Mutating a minibinder against a dipetalogastin-like protease inhibitor

A phenylalanine in the C-terminal loop of the target, a dipetalogastin-like serine protease inhibitor from scallops (Pectinidae), lay at the centre of the modelled binding site. The structures and all effects on binding described here were computed by a structure prediction model, and are presumably fair estimates rather than measurements.

The target sequence was: MNISLAALVILSCYLQINQVQSQYGSCYGGQPVCGINGRTYRNECVARRRGITIACRRRCPCRSDCNCTREYRPVCGGNDQTYSNRCMARCAGVRVQCPWRCPCFVIGK

The starting design, a minibinder of 81 residues, was: QSLAEALQEFMEMLASPRNKGALKRLIAQNSLDGAADHLLVVFQIYIRAEKGMDPDKLSEQQKAEIKEEIKAFIRAFKAAN

Computed backbone of the complex, before any changes:
Amino acid sequence: MNISLAALVILSCYLQINQVQSQYGSCYGGQPVCGINGRTYRNECVARRRGITIACRRRCPCRSDCNCTREYRPVCGGNDQTYSNRCMARCAGVRVQCPWRCPCFVIGK
Amino acid sequence: QSLAEALQEFMEMLASPRNKGALKRLIAQNSLDGAADHLLVVFQIYIRAEKGMDPDKLSEQQKAEIKEEIKAFIRAFKAAN
């Protein structure tokens, strides 16, 4: 039984296409994650498909597993919300946009 | 560069087109005193980051004087906008 080079190429392309479709078609299992936009996604795969960087591997807010002080050194998050300190913003899964309460100003060159 | 010159540059930067919207929002959402307190904090970060000055060396009297200059700036900005 002779398998032609063309048949092997077709099979290889078929397998590669199915791998790409599986990678993009659905997202299976995993734990909920919190995106840097402050939204909870069903899992990391879903967040990545939407172009969202992961803030923590749990439901929003990320805050429940953080040991933050009560120090008031407010920061403004990229979601335009003020947090009591940098730790609180990190715990919420939100990037710090500026090291003061909202709104942010552009102060650099 | 002097502290007074740094403050003047800071206030001009706040009134610039790319900051004017944020400045208007800050002023609208706060009392004059509250907005000035906020901008005094931002100024201290600004001089450390952009001028290499140590804001921890500012006396309480110097901070109070800077805050009054910022209040005057806010009043002038509101009158022009």

That phenylalanine, Phe105, was surrounded by the binder's Leu14, Asn19, Ala22, Leu26, Leu39 and Val42, while other binder residues met the target loop on either side of it. Each variant carried one mutation in the binder and was compared with the current lead, initially the starting design.

V42R replaced a valine in helix 3 that rested against the target's Trp100 and Phe105. Predicted affinity decreased. The arginine kept Trp100 and reached Ile107 but left Phe105, while the binder's Ile45 lost its packing and His38 its backbone hydrogen bond. A long, charged side chain probably fitted poorly between the aromatic rings and disturbed its neighbours.

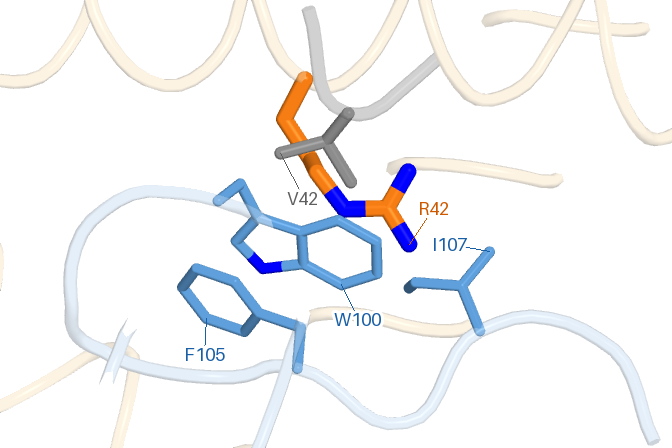
V42R is shown with the old side chain in gray, the new one in orange, and target residues Trp100, Phe105 and Ile107 in blue. These views use one predicted model apiece and draw its polar contacts as dashes; the text counts only contacts that most of the models share.

Further along helix 3, E50I changed a glutamate that only grazed the target's Ile107, Gly108 and Lys109. Predicted affinity stayed about the same. The isoleucine packed against Ile107, but this nonpolar contact at the rim apparently offered little net benefit, and Glu50 was retained.

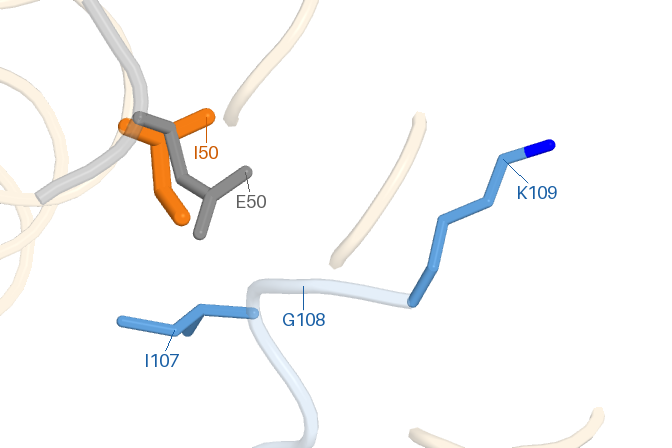
E50I is shown beside target residues Ile107, Gly108 and Lys109.

R18E reversed the charge of a loop arginine that lay against the target's Val106 and hydrogen bonded to the backbone of Gly108. There was no appreciable change in predicted affinity, and the mutation was not kept. The glutamate lost the hydrogen bond but still touched Val106, as the binder's Asn19 now did too, suggesting that the bond was dispensable.

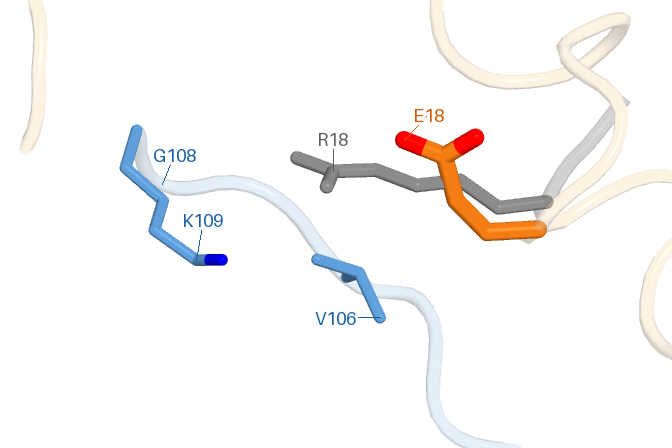
R18E is shown with target residues Val106, Gly108 and Lys109.

In I45Y, tyrosine replaced a helix 3 isoleucine that contacted the target's Pro99 and Trp100. Predicted affinity increased, and this variant became the current lead. The tyrosine preserved both contacts and added a hydrogen bond to the backbone of Pro99. Its ring probably suited the flat proline and tryptophan surfaces while bringing a hydroxyl within reach of the main chain.

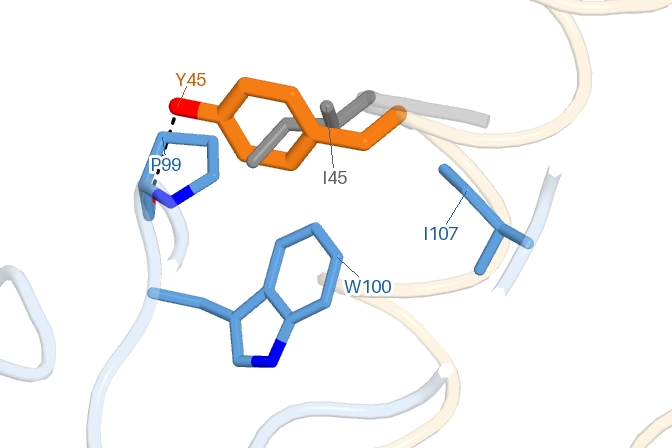
I45Y is shown with target residues Pro99, Trp100 and Ile107.

On this Tyr45 background, L23V shortened a helix 2 leucine at the fringe of the target's Phe105. The result was a decrease in predicted affinity. Although the valine packed against Phe105, the binder's Leu26 lost its contact with that ring. A side chain branched close to the backbone may have shifted how the helix sat.

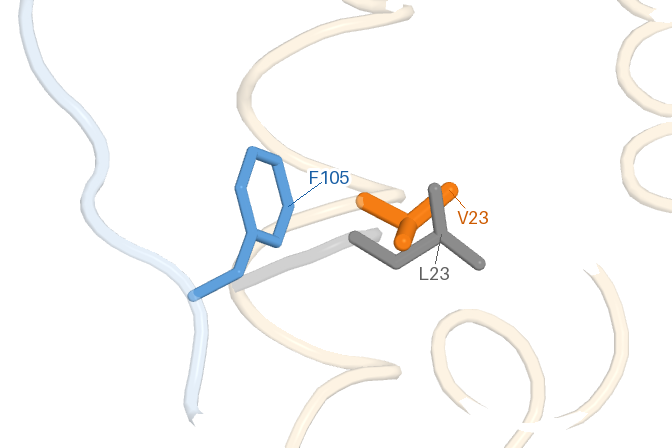
L23V is shown next to the target's Phe105.

N30Y altered a loop asparagine that, in the current lead, made only glancing contact with the target's Arg101. Predicted affinity fell. The tyrosine formed a hydrogen bond to Arg101, so the contacts did not explain the loss.

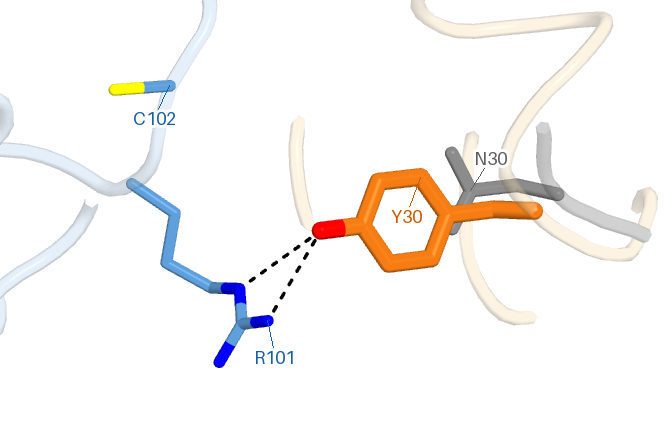
N30Y is shown with target residues Arg101 and Cys102.

V42T exchanged a methyl group for a hydroxyl on the valine lying against the target's Trp100 and Phe105. Predicted affinity decreased sharply. The threonine still met Trp100 but no longer Phe105. Since valine and threonine are similar in shape, the likely cause was a polar group placed among aromatic rings without a partner.

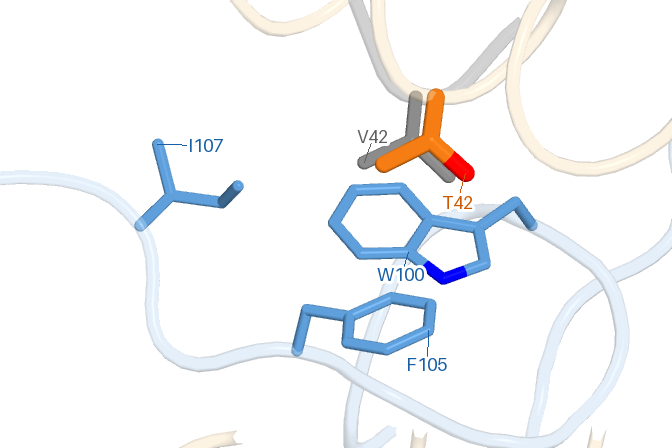
V42T is shown among target residues Trp100, Phe105 and Ile107.

A22R lengthened a helix 2 alanine that sat against the target's Pro103 and Phe105. This lowered predicted affinity. The arginine kept both contacts and even hydrogen bonded to the backbone of Cys104. The cost of ordering a long side chain, or of adding positive charge near an already basic loop, may have outweighed that bond.

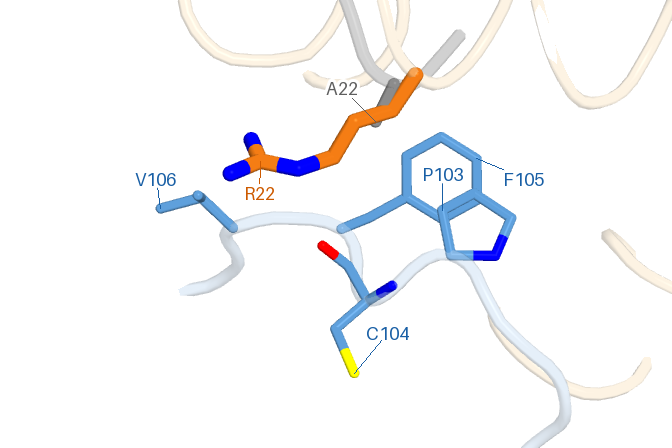
A22R is shown with target residues Pro103, Cys104, Phe105 and Val106.

H38M replaced a helix 3 histidine that packed against the target's Arg101 and hydrogen bonded to both its side chain and its backbone. Predicted affinity was essentially unchanged, and the current lead stood. Methionine retained only the packing. Its flexible chain perhaps fitted well enough to offset the missing bonds.

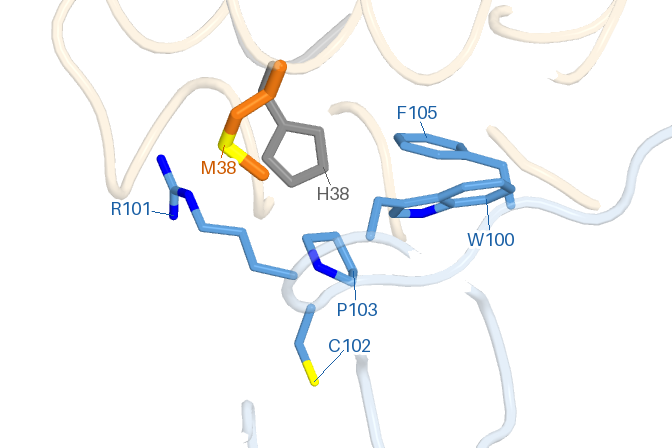
H38M is shown with the target's Arg101 and nearby Trp100, Cys102, Pro103 and Phe105.

N19M changed the loop asparagine that touched the target's Phe105 and hydrogen bonded to the backbone of Val106. Predicted affinity dropped steeply, and the binder could no longer be placed reliably on the target, so no new contacts could be assigned. Methionine cannot reproduce the amide's hydrogen bonding, which may have held the target loop in register.

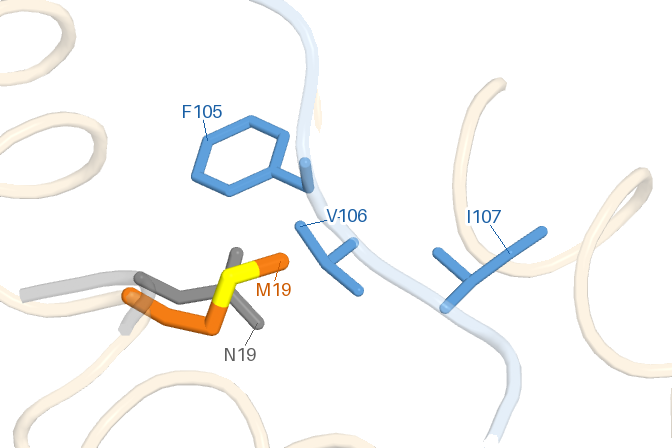
N19M is overlaid on the earlier design's pose, with target residues Phe105, Val106 and Ile107.

H38W put tryptophan in place of the histidine bonded to the target's Arg101. A large decrease in predicted affinity followed. The indole contacted Pro74, Trp100 and Arg101 of the target but made neither hydrogen bond. Because methionine had lost the same bonds without penalty, the rigid bulk of tryptophan was the more plausible cause.

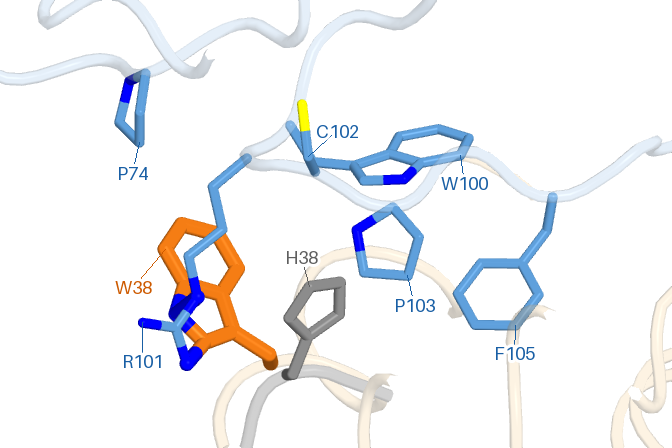
H38W is shown with target residues including Pro74, Trp100 and Arg101.

In helix 1, L14Y replaced a leucine that leaned on the target's Phe105. Predicted affinity declined. The tyrosine still met Phe105, but the binder's Leu26 no longer did, and new contacts from its Tyr46 and Glu50 did not compensate. The larger ring may have distorted the pocket around the phenylalanine.

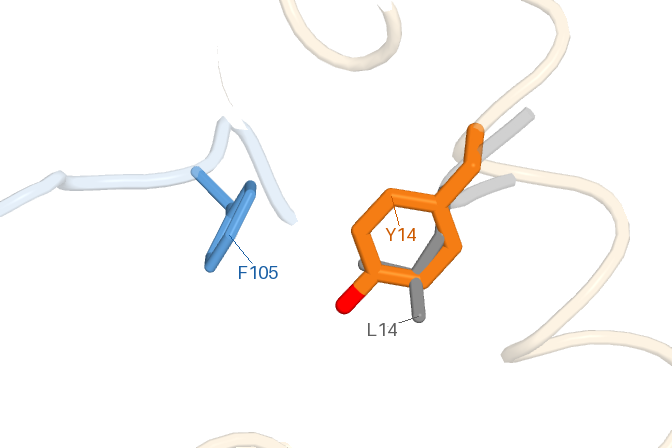
L14Y is shown beside the target's Phe105.

V42L added one carbon to the side chain facing the target's Trp100 and Phe105. Predicted affinity decreased greatly. Leucine touched both rings, so the contacts alone gave no explanation. Together with the other mutations here, this suggested a need for valine's shape as well as its nonpolar character; arginine perhaps suffered less because it could bend away.

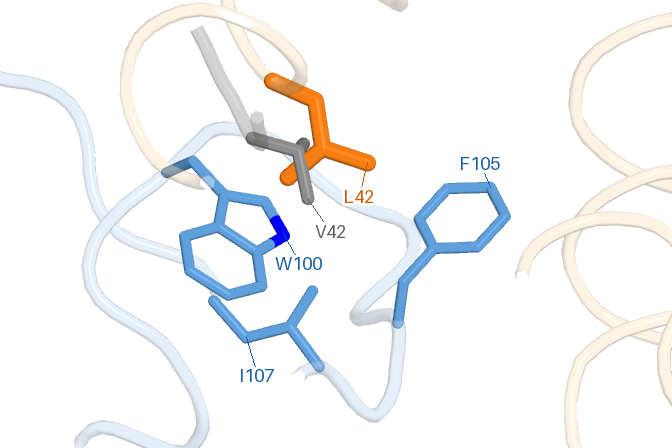
V42L is shown with target residues Trp100, Phe105 and Ile107.

H38Q substituted glutamine for the histidine that engaged the side chain and backbone of the target's Arg101. Predicted affinity rose, making this variant, with both Gln38 and Tyr45, the current lead. Glutamine reproduced the packing and hydrogen bonds, and the binder's Tyr46 gained contact with the target's Ile107. A flexible amide may have made the same bonds with better geometry than the ring allowed.

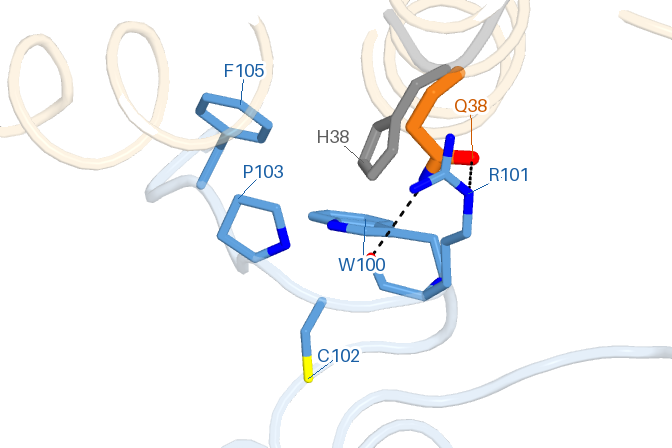
H38Q is shown with the target's Arg101 and nearby Trp100, Cys102, Pro103 and Phe105.

A22N introduced an amide at the alanine adjoining the target's Pro103 and Phe105. Predicted affinity held roughly steady, and the mutation was not carried forward. The asparagine kept both contacts and hydrogen bonded to the backbone of Cys104, a gain possibly cancelled by the cost of stripping water from the amide.

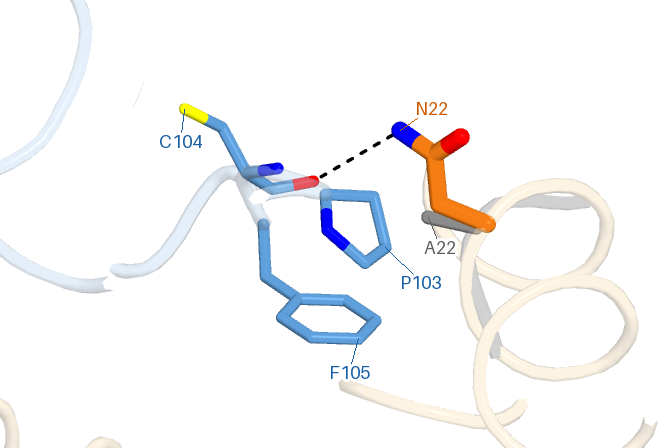
A22N is shown with target residues Pro103, Cys104 and Phe105.

A22V placed a branched, nonpolar side chain at the same alanine, next to the target's Pro103 and Phe105. This left predicted affinity much as it was, so alanine remained. Valine made the same contacts, while the binder's Asn19 and Leu23 gained packing on Val106 and Phe105, respectively. The position seemed to tolerate modest enlargement without rewarding it.

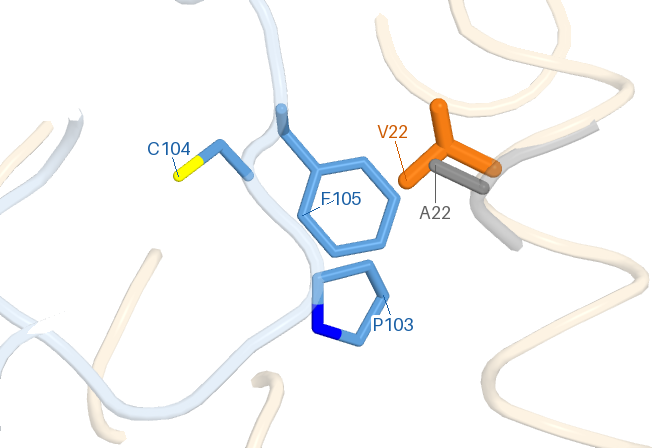
A22V is shown beside target residues Pro103, Cys104 and Phe105.

The best design overall was H38Q/I45Y, which had a confidently modelled interface and a much higher predicted affinity than the starting design. Its model also showed a salt bridge between the binder's Arg25 and the target's Asp80, and placed the binder's Arg18 near the like charge of the target's Lys109.

Its sequence was: QSLAEALQEFMEMLASPRNKGALKRLIAQNSLDGAADQLLVVFQYYIRAEKGMDPDKLSEQQKAEIKEEIKAFIRAFKAAN

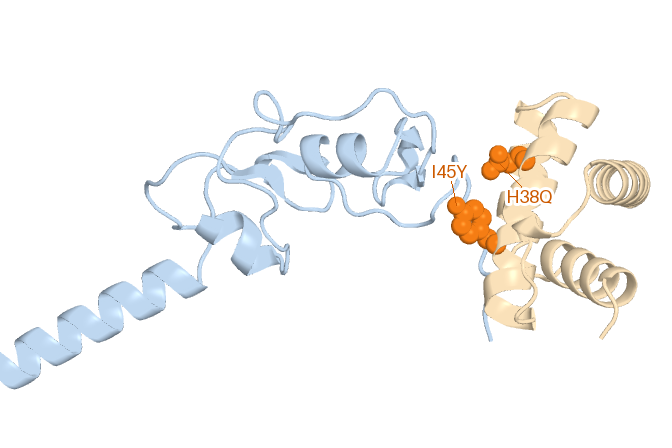
The final complex is shown with the target in pale blue, the binder in pale orange, and the H38Q/I45Y side chains as orange spheres.

Taken together, the predictions favoured a binder that enclosed the target's Phe105 in a close-fitting, largely aliphatic pocket and hydrogen bonded to the loop backbone on either side. The pocket comprised Leu14, Ala22, Leu26, Leu39 and Val42, with Leu23 at its edge, and valine was preferred to every alternative tried at position 42. The backbone bonds were best supplied by asparagine at 19 for the target's Val106, glutamine at 38 for Arg101, and tyrosine at 45 for Pro99, where the ring also packed against Trp100. Binder positions 18 and 50 tolerated the mutations tried, and position 22 accepted small side chains.

The predictions disfavoured polar or larger residues at binder position 42, methionine in place of the amide at 19, bulky aromatics at 14, 30 and 38, arginine at 22 and valine at 23. An added hydrogen bond or contact was not enough by itself to increase predicted affinity; the gains came from polar side chains that reached the target backbone while leaving the packing around Phe105 intact.